Designing a nanobody against an ABM domain protein

How do you grip a surface where oily side chains sit right beside polar and charged ones? That is the problem posed by this site on an ABM domain-containing protein from Saccharomonospora viridis. Its largely helical face mixes Leu68, Met80, Met101 and Phe105 with Asn69, Gln77 and Asp104, so a binder must cover nonpolar surface without stranding polar groups. Every structure and every change in binding here is predicted, not measured.

Here is the target: MEIRAIAEMRIKPGVEIATVVECARQISSRAEEQDSATIAHNYYVDANRRLLVAHEHYEDSEAMIAHLNNMDPDVTQTLMSSVEVLSMRIFGKVSDELREMLTDFGSPSSSISSVGFTRR

And here is the starting nanobody: EVQLQASGGGLVQAGGSLRLSCAASGSSFLIPTMAWYRQSPGKERELVAKSRLVGTEYADSVKGRFTISNDAAKNTVDLQMNSLKPEDTAVYYCNAKAFAGTKGGSKLESVWGQGTQVTVSS

A model of the two together, with the target as the first chain:
Amino acid sequence: MEIRAIAEMRIKPGVEIATVVECARQISSRAEEQDSATIAHNYYVDANRRLLVAHEHYEDSEAMIAHLNNMDPDVTQTLMSSVEVLSMRIFGKVSDELREMLTDFGSPSSSISSVGFTRR
Amino acid sequence: EVQLQASGGGLVQAGGSLRLSCAASGSSFLIPTMAWYRQSPGKERELVAKSRLVGTEYADSVKGRFTISNDAAKNTVDLQMNSLKPEDTAVYYCNAKAFAGTKGGSKLESVWGQGTQVTVSS
């Protein structure tokens, strides 16, 4: 089952928004090049509210695990030190392994059955 | 490799305050969880407070009195302990869940610091 994730982050006071956007660009670009089972990895910025939102879409739980294990440690640390994570929501049937990893990140929302479609 | 250094313990009168600090050192990592545990003589180690990327968690016995805070830029987690009671006497340990590897896929590993003694006298 495909996995979708939405993470909302506040950019800390005093942090240059351009720095955060560059981290996001590098994370997304690396995922596009190296994480072939990651379907989409997009960031959206509201500069006025200092919000960064990640929209992620994976083929399955293994794809999300592979992405998390392949992230650049230096870029990821720069991003995570620059933001406060406000929420993280996960949609889809999460494997036991992925659930254990996500538990260490926080209390993700419960998966729900999906209704609807995606046009290719 | 991540290493944890805990500090700030000591002796304090009941009703007093202490601040514990735990610093992570080593190469740059993602550390989604940092936590404080404690162990009293004759008891098992118990969770005191945990800070994840999203949210915090406190043991019922310390809620309202203790505050965990983390500083991701410094890779530190602090435990502010107010209104201390003799029952809070224990060795306090910090713990982190950290990516220990380089690029290309390390799993999260649990890392423990050395304990720091907190003694609350009546």
């Amino acid at each position: 089952m495909e996995i979708r994730a939405i993470a909302e982050m506040r950019i800390k006071p005093g942090v240059e928004i351009a720095t955060v956007v560059e981290c996001a660009r590098q994370i997304s670009s690396r995922a596009e090049e190296q994480d072939s089972a990651t379907i989409a990895h997009n960031y959206y910025v509201d500069a006025n509210r200092r919000l960064l939102v990640a929209h992620e879409h994976y083929e399955d739980s293994e794809a999300m695990i592979a992405h998390l294990n392949n992230m650049d440690p230096d870029v990821t640390q720069t991003l995570m030190s620059s933001v406060e994570v406000l929420s993280m929501r996960i949609f889809g049937k999460v494997s036991d392994e992925l659930r254990e990893m996500l538990t260490d990140f926080g209390s993700p929302s419960s998966s729900i059955s999906s209704v609807g479609f995606t046009r290719r | 490799e991540v290493q944890l250094q805990a500090s700030g313990g000591g002796l304090v009168q009941a009703g007093g305050s202490l601040r514990l600090s735990c610093a992570a050192s080593g190469s740059s990592f993602l550390i989604p969880t940092m936590a404080w545990y404690r162990q009293s003589p004759g008891k098992e180690r118990e969770l005191v407070a945990k800070s994840r990327l999203v949210g915090t968690e406190y043991a019922d016995s310390v809620k309202g009195r203790f505050t965990i805070s983390n500083d991701a830029a410094k890779n530190t987690v602090d435990l502010q302990m107010n209104s201390l009671k003799p029952e809070d006497t224990a060795v306090y340990y910090c713990n982190a869940k950290a990516f220990a590897g380089t690029k290309g896929g390390s799993k999260l590993e649990s890392v423990w610091g050395q304990g720091t003694q907190v003694t609350v006298s009546s």

Numbering runs sequentially along each chain, without an antibody scheme. Each mutant is built on and compared with the baseline, the best design so far.

We begin by swapping the binder's arginine 52 to serine in CDR2 and lysine 97 to arginine in CDR3. Predicted binding drops sharply. In the baseline, Arg52 hydrogen-bonds to the target's Thr103 backbone and lies along Asp104, Phe105 and Gly106, while Lys97 forms a salt bridge with Asp104. The mutant has no reliable pose. Serine may be too short to cover that stretch, but either swap could be responsible.

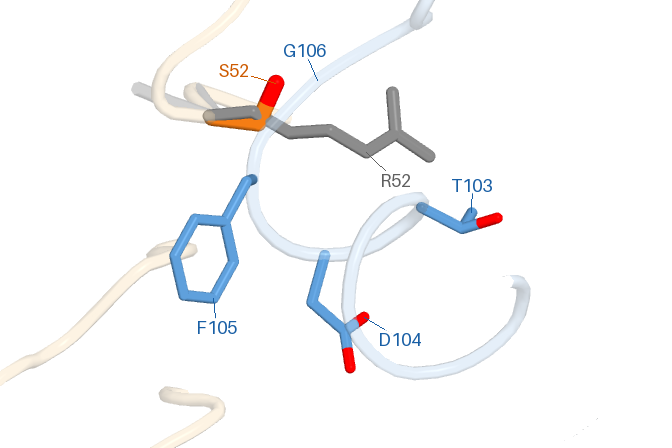
Arginine 52 to serine, overlaid on the earlier pose near target Thr103 to Gly106, with the old side chain gray, the new one orange and the target's residues blue. Throughout, dashed lines are the polar contacts of just the one model drawn; only those that persist from model to model count as bonds in the text.

Should we change leucine 30 to phenylalanine in CDR1, recognition of the target is expected to improve greatly. The leucine touches the target's Thr76 and Phe105, whereas the ring spreads across Pro73, Thr76, Gln77 and Met80. A broad, flat side chain seems to suit this helical surface. The binder's framework residues Ala72 and Asn75 also gain hydrogen bonds to Gln77. This becomes the baseline.

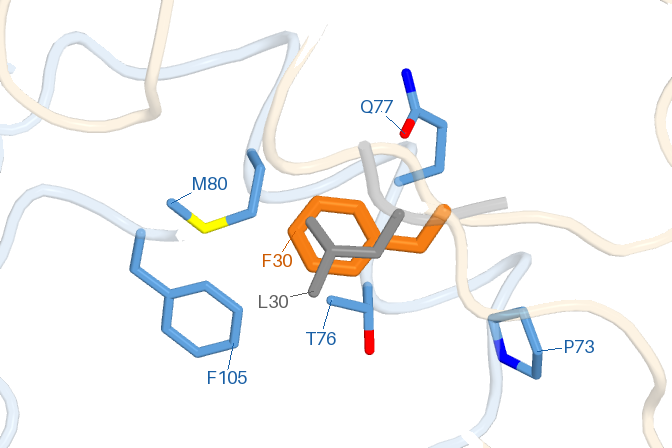
Leucine 30 to phenylalanine, with target Pro73, Thr76, Gln77, Met80 and Phe105.

Next come phenylalanine 29 to tryptophan in CDR1 and leucine 53 to phenylalanine in CDR2. In silico, affinity declines steeply. Residue 29 only grazes the target either way, and residue 53 keeps its contacts with the target's Met80 and Phe105, including a backbone hydrogen bond to the latter. The binder's Phe30 shifts from Gln77 toward target Phe105, hinting at crowding, but the contacts hardly explain so large a loss.

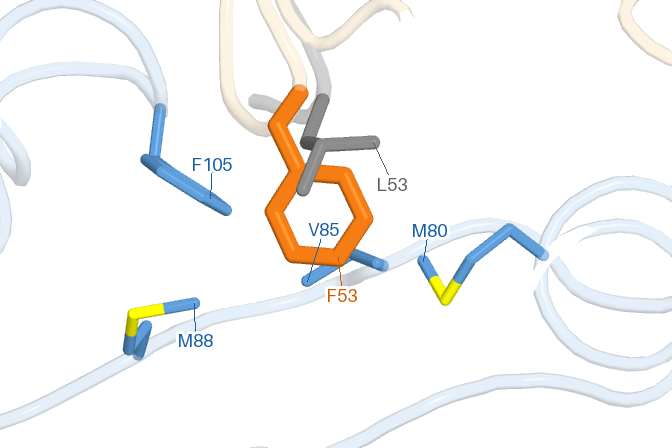
Leucine 53 to phenylalanine, with target Met80, Val85, Met88 and Phe105.

With phenylalanine 30 to aspartate and arginine 52 to asparagine, the modelled affinity seems far lower. No dependable pose emerges. Aspartate would put a charge where the ring covers the target's Pro73 and Met80, and asparagine has much less length to lay along Asp104 to Gly106. Both are plausible costs, and we cannot separate them.

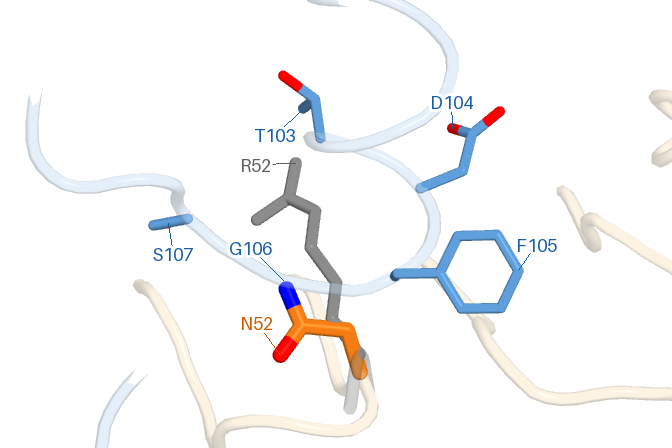
Arginine 52 to asparagine, with target Thr103 to Ser107.

Given phenylalanine 30 to isoleucine alone, predicted binding drops. Isoleucine still meets the target's Pro73 and Thr76 but no longer reaches Gln77 or Met80, and the binder's Ser106 loses its backbone hydrogen bond with Asn69. Since leucine also trails phenylalanine, being hydrophobic is apparently not enough here, and the ring's reach matters.

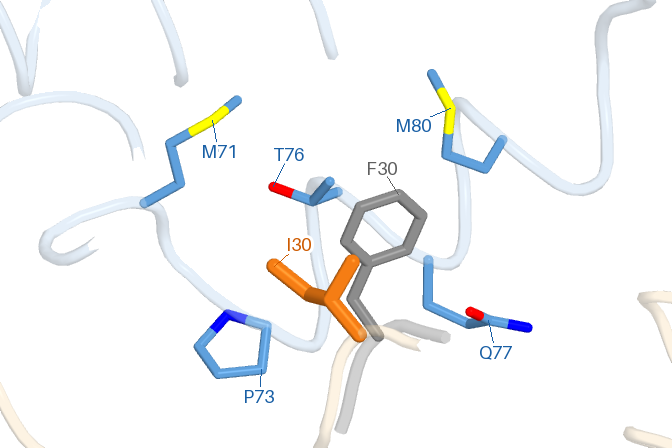
Phenylalanine 30 to isoleucine, with target Met71, Pro73, Thr76, Gln77 and Met80.

Should we swap serine 110 to aspartate in CDR3, recognition is predicted to continue essentially unaltered. Neither residue has a lasting contact with the target, so the new charge presumably faces water. Neighboring contacts shuffle a little, and we keep the serine.

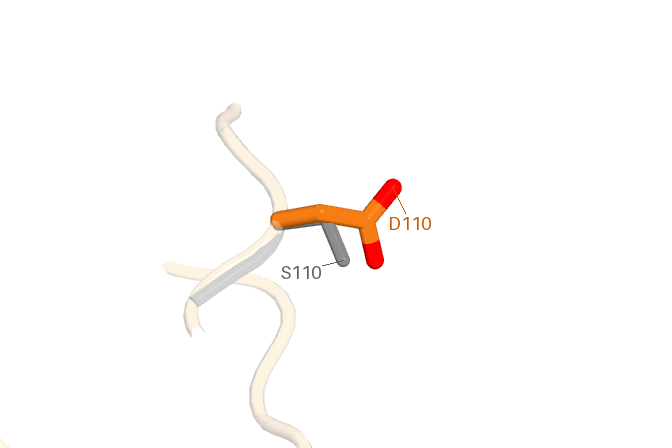
Serine 110 to aspartate, with no target residue near enough to draw.

Now take phenylalanine 30 to threonine, together with phenylalanine 99 to tyrosine in CDR3. In silico, affinity falls far below the baseline, and the pose becomes uncertain. Threonine gives up the ring against the target's helix, while tyrosine adds a hydroxyl to the ring that touches target Met101 and Phe105. The isoleucine result makes threonine a suspect, but tyrosine's share is unknown.

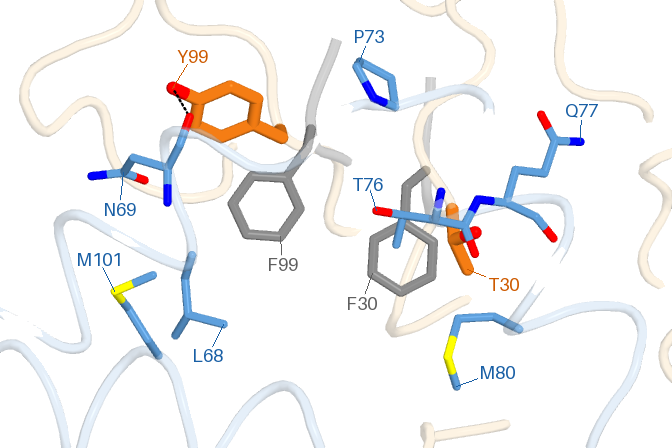
Phenylalanine 99 to tyrosine and phenylalanine 30 to threonine, with target Leu68, Asn69, Pro73, Thr76, Gln77, Met80 and Met101.

For arginine 52 to methionine, the computed affinity appears higher. Methionine gives up the hydrogen bond to the target's Thr103 but still lies along Asp104, Phe105 and Gly106, and the binder's Phe99 picks up Leu68. I infer that a long, flexible side chain is what counts here, and that the charge is dispensable. We carry methionine forward.

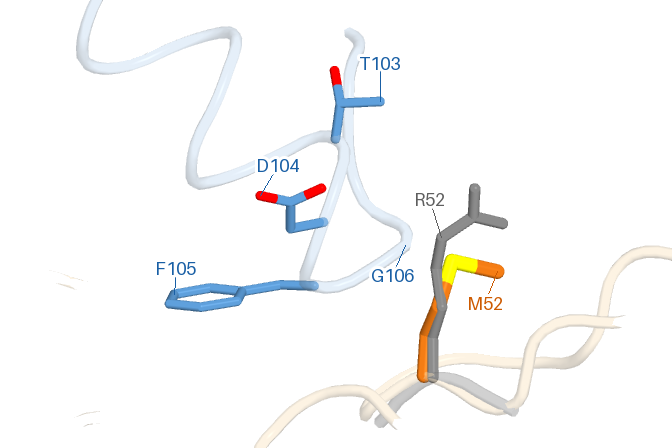
Arginine 52 to methionine, with target Thr103 to Gly106.

Given threonine 33 to tyrosine in CDR1 and leucine 108 to tyrosine in CDR3, predicted binding rises. Tyr33 trades threonine's hydrogen bond to the target's Asp104 backbone for contact through its larger side chain. Tyr108 keeps leucine's contact with Asp104, adds a hydrogen bond to it and reaches Met101. A ring with a polar tip plausibly suits an acid beside a methionine, though the credit belongs to the pair. Both join the baseline.

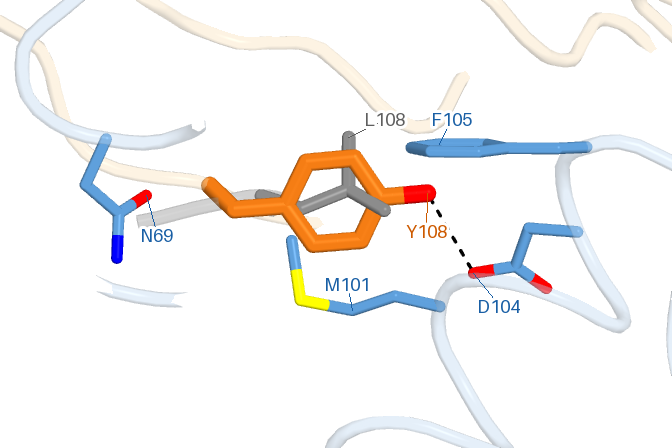
Leucine 108 to tyrosine, with target Asn69, Met101, Asp104 and Phe105.

Should the binder's glycine 105 go to glutamate in CDR3, we expect recognition to stay about the same. The glycine skims the target around Arg30 and Asn69, and the glutamate merely brushes Asn69. No salt bridge to Arg30 appears, which may be why the charge brings nothing. Glycine stays.

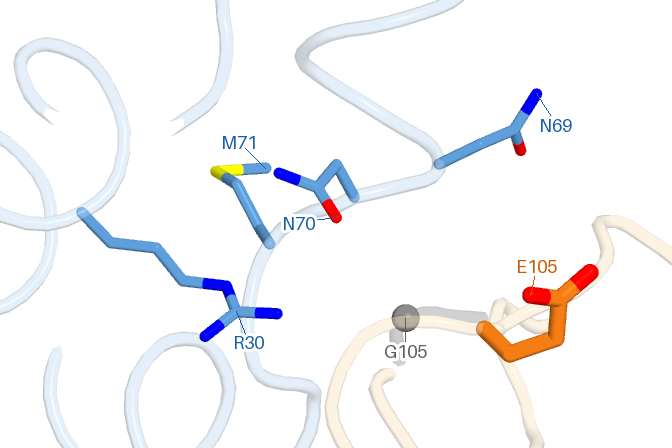
Glycine 105 to glutamate, with target Arg30, Asn69, Asn70 and Met71.

Back in CDR1, we have serine 28 to isoleucine and phenylalanine 29 to tyrosine. In silico, affinity declines. Isoleucine cannot keep serine's hydrogen bond to the target's Asp74. Tyr29 engages more than phenylalanine does, bonding to the Leu68 backbone and resting against Pro73 and Thr76. But the binder's Phe30 loses Pro73, and its Asn75 and Ser106 lose hydrogen bonds to Gln77 and Asn69. The new contacts seem to displace more useful ones.

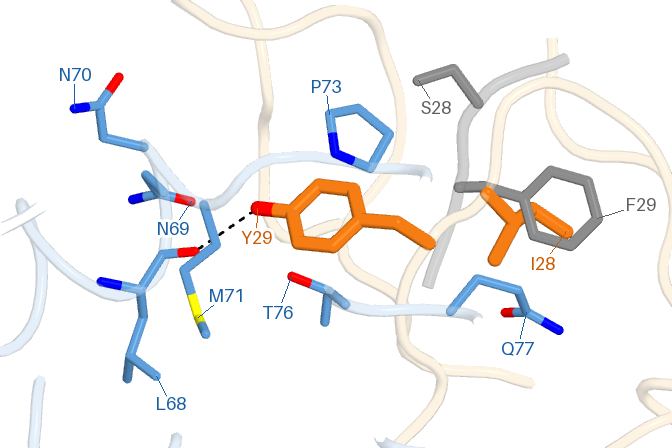
Phenylalanine 29 to tyrosine and serine 28 to isoleucine, with target Leu68 to Met71, Pro73, Thr76 and Gln77.

With the binder's glycine 104 to serine in CDR3, modelled affinity looks much the same. Both residues make only glancing contact with the target's Arg30 and Asn70, so the hydroxyl seems to find no useful partner. The baseline stands.

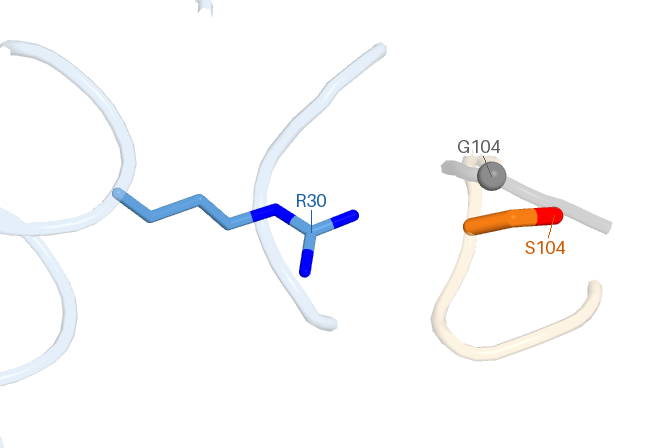
Glycine 104 to serine, with target Arg30.

Given phenylalanine 99 to asparagine and glycine 104 to glutamine, predicted binding drops. In this baseline, Phe99 nestles among the target's Leu68, Asn69, Met101 and Phe105, and asparagine replaces all that with a hydrogen bond to Asn69. Gln104 stays at the fringe, near target Asn70. The lost ring is the likelier cause, since a small amide poorly covers an oily patch.

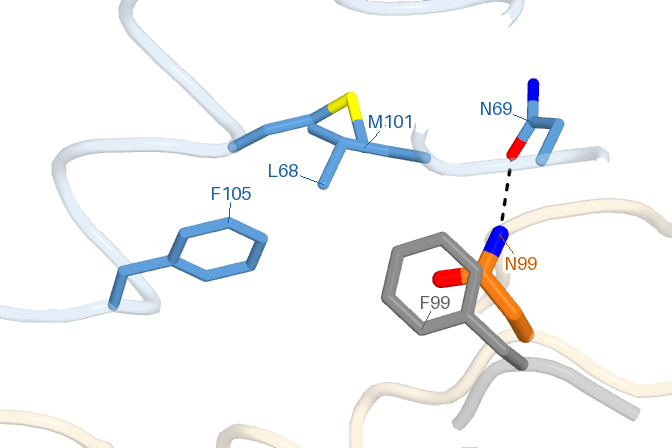
Phenylalanine 99 to asparagine, with target Leu68, Asn69, Met101 and Phe105.

Should we make phenylalanine 99 to proline alone, recognition is predicted to deteriorate severely. Proline scarcely reaches the target's Leu68 and Asn69, and leaves Met101 and Phe105 behind. Farther off, the binder's Phe30 loses Pro73, and its Asn75 and Ser106 lose their hydrogen bonds. Proline probably both empties the patch and bends the loop.

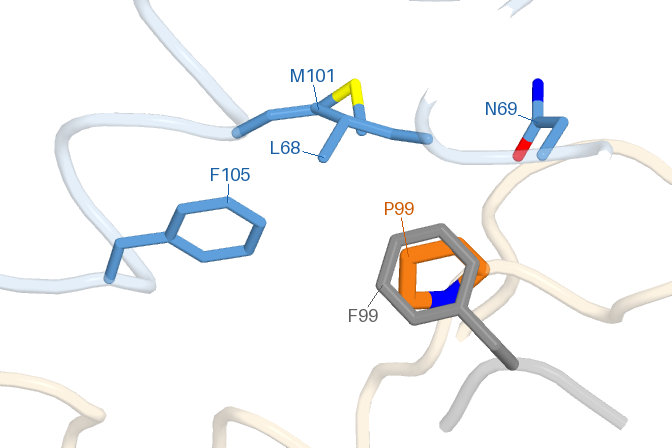
Phenylalanine 99 to proline, with target Leu68, Asn69, Met101 and Phe105.

Then there is phenylalanine 29 to methionine with glycine 104 to aspartate. In silico, affinity is on par with the baseline. Methionine skirts the target's Pro73, Asp74 and Gln77 just as the ring does, and the new aspartate only brushes Asn70. Both positions seem peripheral enough to accept these side chains, and neither swap is kept.

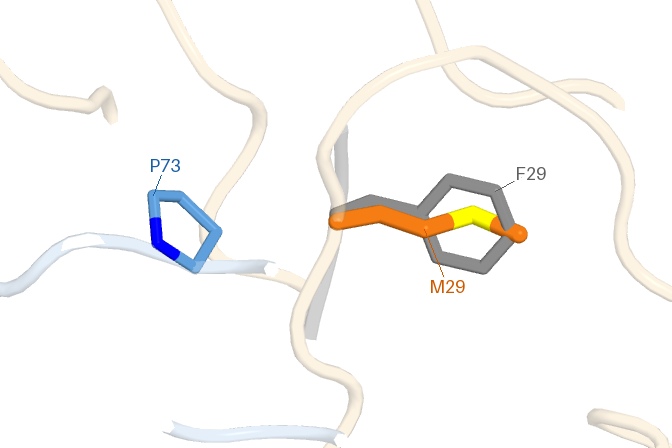
Phenylalanine 29 to methionine, with target Pro73.

For methionine 52 to arginine and valine 54 to leucine in CDR2, predicted affinity seems unchanged. Arginine restores the hydrogen bond to the target's Thr103. Leucine keeps valine's contacts with Val85 and Gly106 and its backbone bond to Phe105, and extends to Ser87. Since arginine trailed methionine earlier, leucine may be offsetting a cost, but it is never tested alone. The baseline holds.

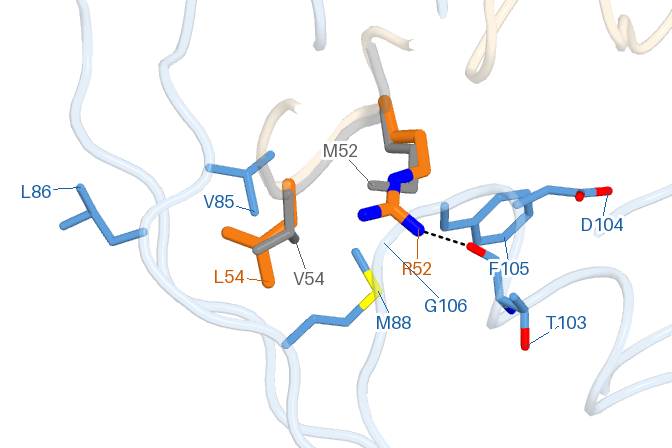
Valine 54 to leucine and methionine 52 to arginine, with target Val85, Leu86, Met88 and Thr103 to Gly106.

The best design therefore carries leucine 30 to phenylalanine, threonine 33 to tyrosine, arginine 52 to methionine and leucine 108 to tyrosine. It has a confidently modelled interface and is predicted to bind far better than the start.

Its sequence is: EVQLQASGGGLVQAGGSLRLSCAASGSSFFIPYMAWYRQSPGKERELVAKSMLVGTEYADSVKGRFTISNDAAKNTVDLQMNSLKPEDTAVYYCNAKAFAGTKGGSKYESVWGQGTQVTVSS

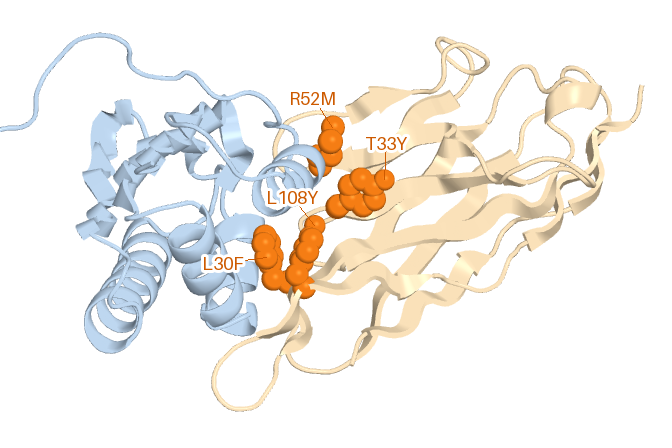
The whole final complex, with the target pale blue, the binder pale orange and the side chains that differ from the start as orange spheres.

So what does this target want? The predictions favor phenylalanine at binder position 30, spanning the target's helix from Pro73 to Met80, and another at 99, filling the patch around Leu68, Met101 and Phe105. They favor a long side chain at 52, preferably methionine, and tyrosines at 33 and 108, taken together, against target Asp104. Around these, the favored design keeps the binder's Lys97 salt bridge to Asp104, the backbone bonds from Leu53 and Val54 to target Phe105, and the hydrogen bonds from Ser28, Asn75 and Ser106 to target Asp74, Gln77 and Asn69.

The predictions argue against shrinking the binder's rings at 30 and 99 and, less certainly because those swaps come in pairs, against short polar residues at 52, enlarging 29 and 53 together, or combining isoleucine at 28 with tyrosine at 29. Polar or charged swaps at binder positions 104, 105 and 110 offer no predicted gain.